Designing a minibinder for a DUF1090 protein

An aspartate sits on a helix of the target, a DUF1090 domain-containing protein from Alcaligenaceae, with leucines to one side and glutamates to the other. Its neighbourhood offers a binder both oily surface and negative charge.

The target sequence: MSALDSLFMWLSLISCAAVGDHAWVSRIRPAQAADPACDRKAAEIERQIGYAQGAGNRARLDGLRKALAANRENCTDSRLIEGLKQDIAEQQEEIDALRAEVREKESEGRYDKVKKLERKLADAQQDLKDLQQSLAEMGKP

The starting design, a 65-residue minibinder: VFFKRPRRIRRRIMRFLRRRLNGGGDDDDDDDDDDFDDDIEAIRNLTPAERDELIAEMEANMRFA

Computed backbone of the complex, before any changes:
Amino acid sequence: MSALDSLFMWLSLISCAAVGDHAWVSRIRPAQAADPACDRKAAEIERQIGYAQGAGNRARLDGLRKALAANRENCTDSRLIEGLKQDIAEQQEEIDALRAEVREKESEGRYDKVKKLERKLADAQQDLKDLQQSLAEMGKP
Amino acid sequence: VFFKRPRRIRRRIMRFLRRRLNGGGDDDDDDDDDDFDDDIEAIRNLTPAERDELIAEMEANMRFA
């Protein structure tokens, strides 16, 4: 009875245990966070694609697929942020134009138009708030 | 293609199409911007399916940003 055979088998088991943990847990800090807002946008478009497929809505599906392809090809978080800043500036210009129209129609006594313009102005102001919220969320994981 | 136009014009086009496709065409105020009128004329020859496709593409590009 040789105890050396047992020791040899035991050593073989130990050498197998040392290898697997280099699965480069560096995968925990991967490049997959390079453009997180673009990734969130792509994930939402993919979710909407699933809904369009389930509903059989071919036209919506085709439009969503075009948007997803453009995101995969061209999206960066910097471009999303700059686009939102431009959208906010343009929305402010629209609000300013609507305010000018309200003043013009008030001076003409066109109170039917003033009421309609004030509804549009309120909607435009809400759109501005939504854009500002979207920009504020761009910096969040 | 007309998507190269300023984002403001694209956003106004999207609101116009959503209202029209949803049957909410009670506004008479979609009218004051010459660039907007030209863009609306370019869209008028699209089929309903082509308009739905365009709206979905524009919405995804603008809303999920």

That aspartate is target D87. R7 and R11, on the binder's first helix, form salt bridges with it, while binder R15 pairs with target D127. The binder's third helix lies against target A59, R60, G63 and I45, and just beyond it, binder F64 rests on target E44, I45 and Q48.

All structures and binding changes here are computed, not measured. Each trial makes a few swaps in the best binder so far, called the reference.

What happens to binding when the binder carries A to H at position 60 and F to Y at position 64? Predicted binding deteriorates sharply. In the reference, both residues touch target I45, but the variant cannot be placed reliably. Histidine may be too polar for that oily spot, though the trial cannot separate the swaps.

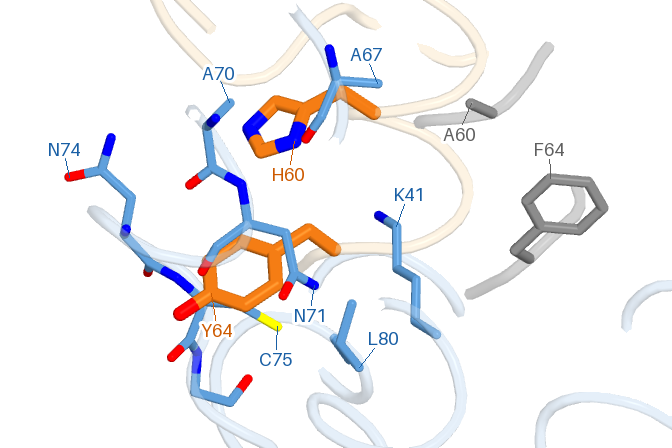
A to H at 60 and F to Y at 64, overlaid on the reference pose near target K41, A67 and L80, with old side chains gray, new ones orange and target residues blue. The close-ups each come from a single predicted structure, whose polar contacts are dashed; the text follows the consensus of the predictions, so the two can differ.

Should we expect R to K at positions 8 and 12, with F to I at position 64, to leave binding intact or change it? The prediction is a change, much for the worse. No dependable pose emerges. Binder R8 only grazes the target and R12 has no lasting contact, so suspicion falls on losing the flat ring at 64.

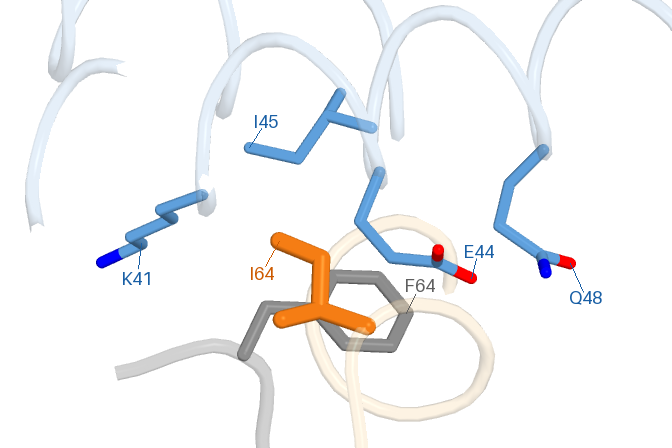
F to I at 64, overlaid on the reference pose beside target K41, E44, I45 and Q48.

Can you predict the consequence of R to Q at position 15 and E to A at position 57? Engagement is predicted to be far weaker. The swaps remove the charge that pairs with target D127 and shorten the side chain lying on target G63 and K66. Either loss could matter, and the variant's placement is too uncertain to tell.

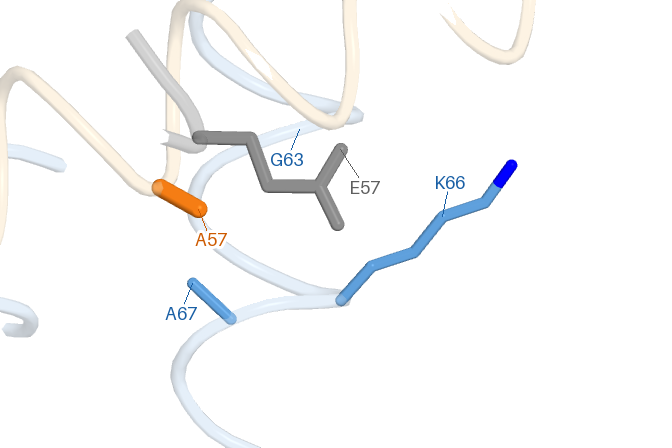
E to A at 57, with target G63, K66 and A67.

What happens with R to Y at position 7 and E to A at position 53? Predicted binding improves, and this becomes the reference. Tyrosine gives up the salt bridge but lies across target D87, Q91 and L131, with a backbone hydrogen bond to target E90. Binder R10 takes over pairing with D87, and binder R11 turns to target D127. On the third helix, alanine loses a bridge to target K66 but removes a negative charge beside target D62, plausibly easing repulsion. Either swap could supply the gain.

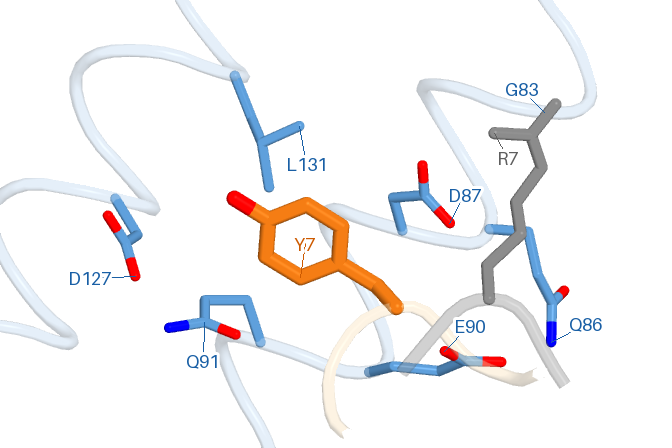
R to Y at 7, with target D87, E90, Q91 and L131.

Will A to I at position 60 and F to Y at position 64 leave binding intact? They are predicted to change it for the worse. Isoleucine still touches target I45, but the ring at 64 leaves target I45 and Q48 to sit against K41 and E44. Binder A53 also loses target A59. The enlarged side chains may be competing for room.

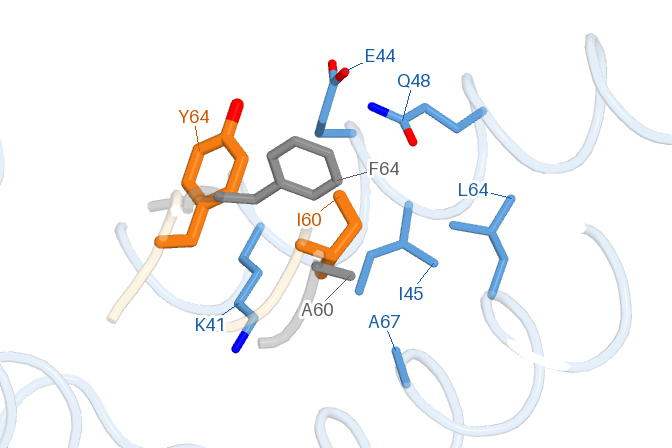
A to I at 60 and F to Y at 64, with target K41, E44, I45 and Q48.

What follows for engagement from D to E at position 28 and F to Y at position 64? Little change is predicted. Binder E28, in the acidic loop, newly reaches target K116, while the tyrosine moves to target L80, L84, L131 and M138 and hydrogen-bonds to D87. New contacts need not mean a better design, and the reference stays.

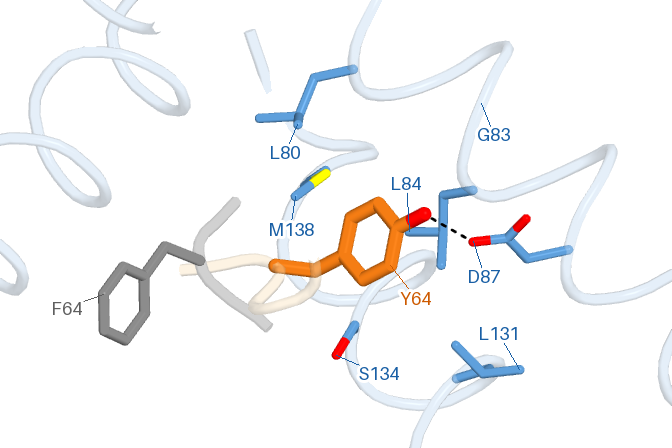
F to Y at 64, with the old binder overlaid on the new pose near target L80, L84, D87 and M138.

What happens when the binder carries D to T at position 52 and F to Y at position 64? Modelled binding stays level. Threonine settles on target A59 and R60, where aspartate only brushed A59, and the ring sits by target K41 and E44. Meanwhile binder A53 loses its contact and binder E59 its bridge to target R60, perhaps cancelling any benefit.

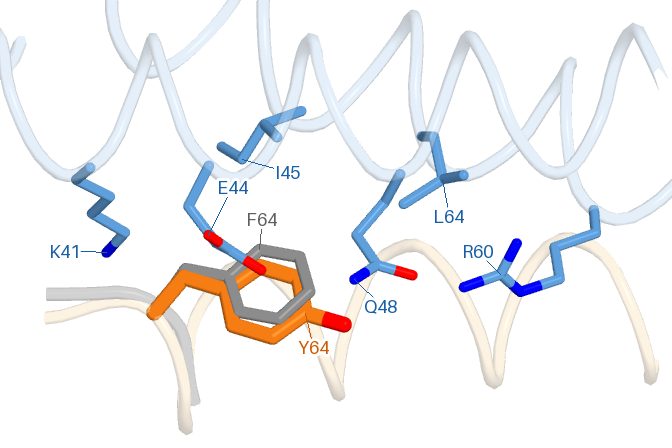
F to Y at 64, with target K41, E44, I45 and Q48.

Should we expect Y to S at position 7 and A to D at position 53 to change binding? Yes, a large decline is predicted. The variant finds no convincing pose. Serine is too small to cover the ring's footprint on target D87, Q91 and L131, and aspartate returns negative charge near target D62. Both are plausible costs.

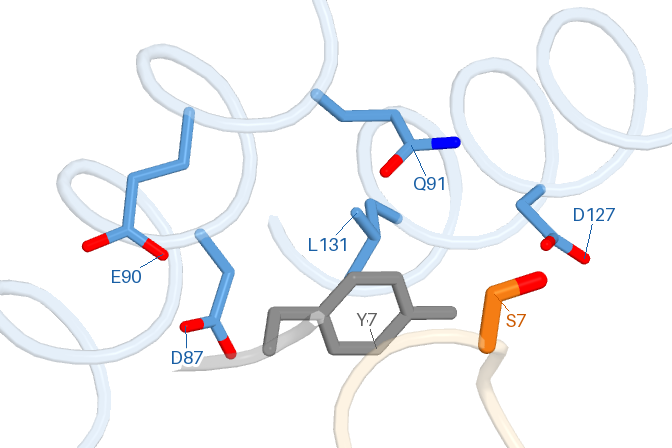
Y to S at 7, overlaid on the reference pose beside target D87, Q91 and L131.

What would you predict for A to I at position 60, R to K at position 63 and A to P at position 65? Computed engagement is stronger, and all three swaps enter the reference. The pose shifts. Isoleucine meets target K41 and I45, lysine stays peripheral, and proline rests on target G83 and L84, where the terminal alanine had little hold anywhere. The same isoleucine belonged to an earlier losing pair, so its value may depend on its company.

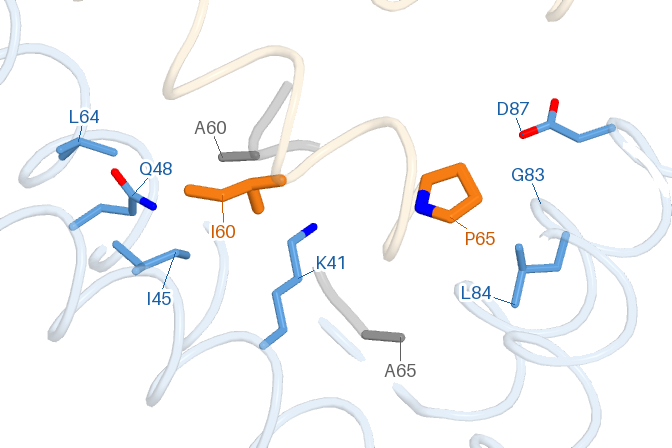
A to I at 60 and A to P at 65, with target K41, I45, G83 and L84.

What happens with Y to R at position 7 and D to T at position 52? Predicted binding improves, making this the reference. Arginine keeps the ring's contacts with target D87, E90 and L131 and adds salt bridges to target D87 and D127, a natural fit for a long stem with a positive tip. Threonine lies against target A59 and R60, and binder A56 and E57 reach target L64 and A67, respectively. Neither swap can claim the gain alone.

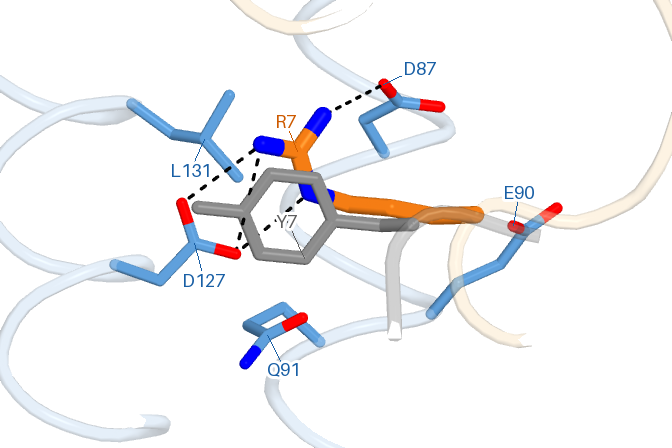
Y to R at 7, with target D87, E90, D127 and L131.

Will R to Y at position 7, N to L at position 22 and F to Y at position 64 change binding? They are expected to leave it intact. Binder Y7 trades salt bridges for contact with target Q91, and position 22 stays clear of the target. Binder Y64 holds target K41, E44 and M138 just as phenylalanine now does.

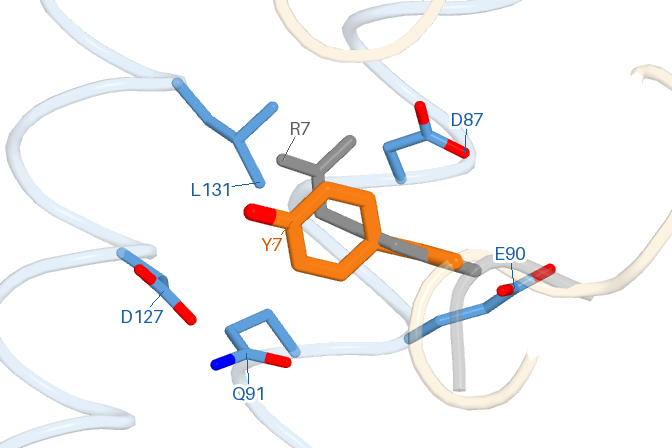
R to Y at 7, with target D87, Q91 and L131.

What is the consequence of R to P at position 15 and F to Y at position 64? Predicted engagement is far weaker. Binder R15 no longer has a steady partner, but it lies within the first helix, which proline could distort. Consistent with that, binder R7 loses target E90 and D127. The ring at 64 keeps only target K41, though tyrosine's tolerance in the previous trial makes proline the likelier cause.

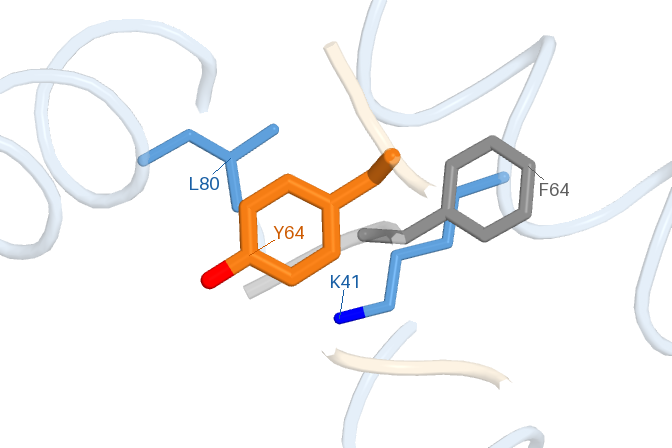
F to Y at 64, with the old binder overlaid on the new pose near target K41 and L80.

What happens when the binder carries I to N at position 60 and F to T at position 64? Modelled binding deteriorates greatly. No trustworthy pose remains. In the reference, binder I60 sits among target I45, L64 and A67, while the ring covers target K41, E44 and M138. Small polar side chains probably replace that packing poorly.

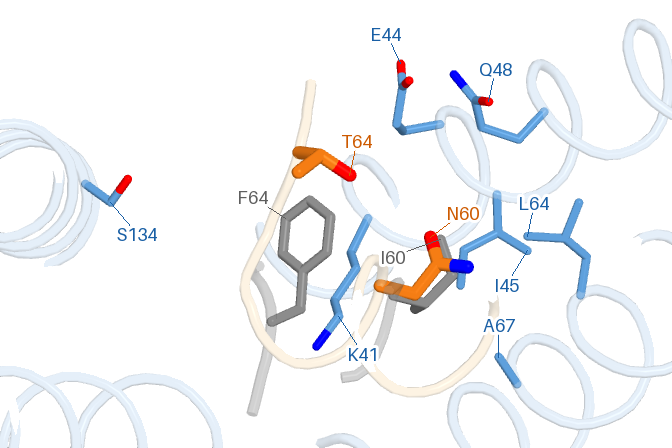
I to N at 60 and F to T at 64, with target K41, I45, L64 and A67.

Should we expect R to K at position 10 and P to N at position 65 to leave binding intact? No, it is predicted to worsen. Lysine keeps the charge but not the bridge to target D87, perhaps lacking arginine's reach. Asparagine only skims target G83, L84 and D87, where proline sat closely, and binder F64 loses target M138. Either swap may be responsible.

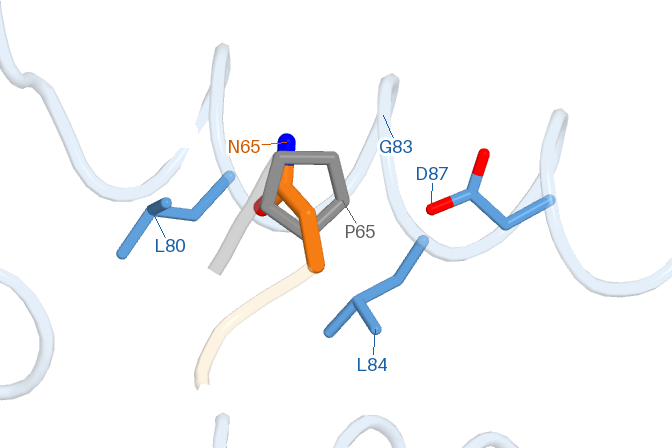
P to N at 65, with target L80, G83, L84 and D87.

What would you predict for D to E at position 28 and F to Y at position 64 on this reference? Computed engagement hardly changes. Neither acid at 28 holds the target, and tyrosine repeats phenylalanine's contacts, so its hydroxyl seems to add little.

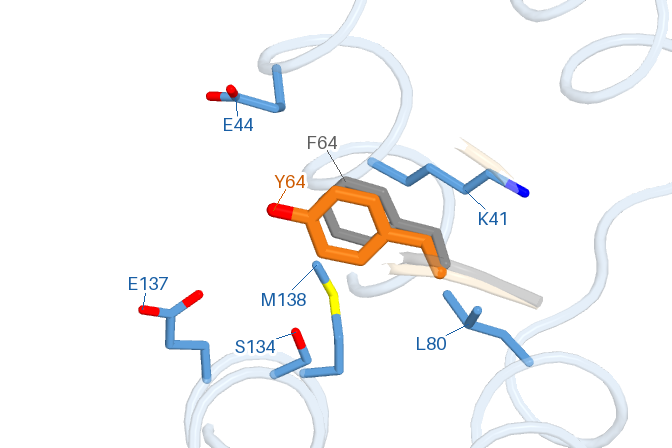
F to Y at 64, with target K41, E44 and M138.

What happens with R to Y at position 7 and D to A at position 34? Predicted binding stays level. Loop position 34 is off the interface before and after. The ring's spread over target D87, Q91 and L131 may make up for arginine's lost salt bridges.

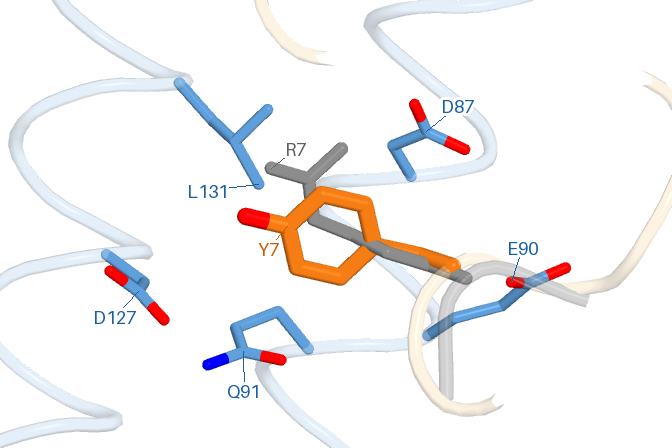
R to Y at 7, with target D87, E90, Q91 and L131.

Will R to Y at position 7 and G to E at position 24 alter binding? The prediction leaves it intact. Like the glycine before it, the loop glutamate finds no lasting partner. Tyrosine also touches target D127 this time, while binder R11 loses its hydrogen bond to target Q91.

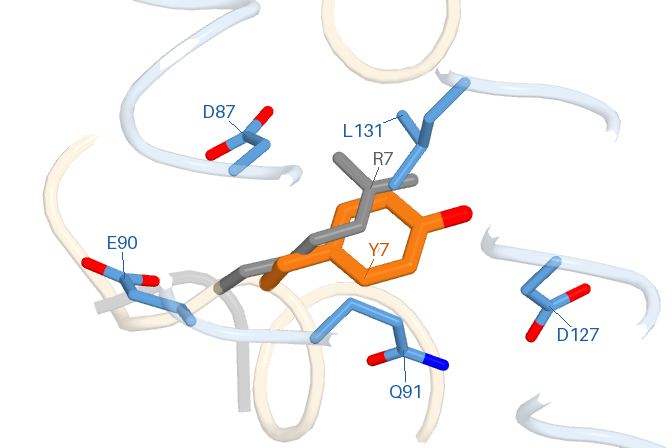
R to Y at 7, with target D87, Q91, D127 and L131.

What follows from D to E at position 28, A to R at position 42 and F to Y at position 64? No real change in engagement is predicted. Position 28 and position 42, on the second helix, remain without steady contacts, and the ring keeps its place. Binder D30 gains a bridge to target K120, with no evident benefit.

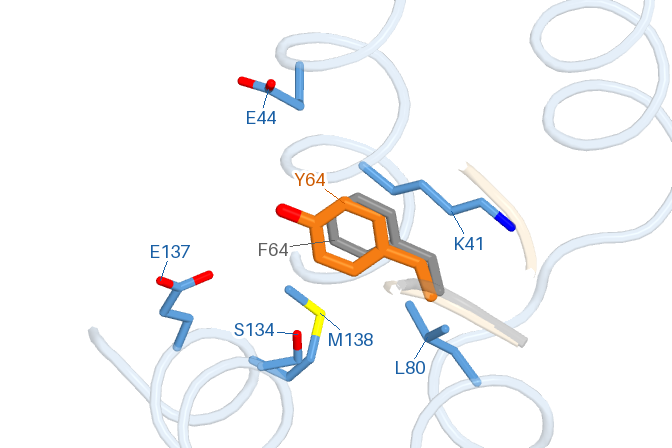
F to Y at 64, with target K41, E44, S134 and M138.

What happens with R to Y at position 7, R to P at position 15 and M to L at position 58? Predicted binding deteriorates sharply. Tyrosine makes its familiar contacts, and positions 15 and 58 stay off the target. Binder E57 and P65 slip from target G63 and G83, respectively, but the contacts hardly explain so large a fall. Proline in the helix is again the main suspect.

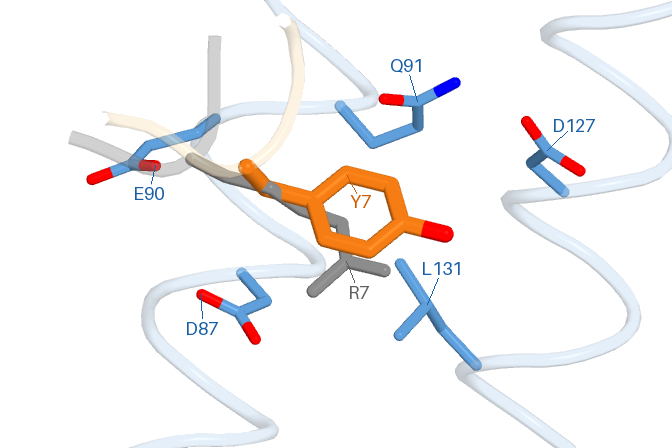
R to Y at 7, with target D87, E90, Q91 and L131.

The best design is therefore the reference formed when arginine returns to position 7, and it is predicted to bind far better than the start. Its net swaps are D to T at position 52, E to A at position 53, A to I at position 60, R to K at position 63 and A to P at position 65.

Its sequence: VFFKRPRRIRRRIMRFLRRRLNGGGDDDDDDDDDDFDDDIEAIRNLTPAERTALIAEMEINMKFP

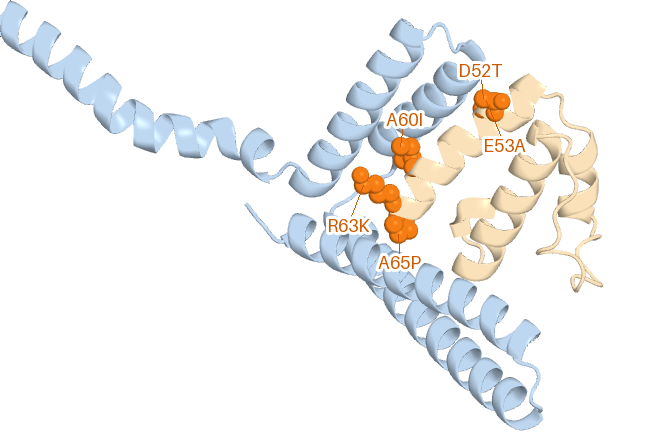
The whole final complex, with the target pale blue, the binder pale orange and side chains that differ from the start as orange spheres.

What, then, does this target want? On the binder's first helix, the predictions favor arginines at 10 and 11, facing target D87, Q91 and D127, and a large side chain at 7, where arginine and tyrosine serve about equally. On the third helix, they favor small, uncharged residues at 52 and 53, near target A59 and D62, while binder A56 and E57 lie against target G63 and binder E59 pairs with target R60.

At the binder's end, they favor a nonpolar set: isoleucine at 60 against target I45, L64 and A67, an aromatic ring at 64 against target K41, E44 and M138, and proline at 65 over target G83 and L84. They disfavor polar residues at 60, losing the ring at 64, serine at 7 with an acid at 53, lysine at 10 with asparagine at 65, and proline at 15. Swaps in the acidic loop seem to matter little. Because swaps always arrive in groups, each preference for a single position remains an inference.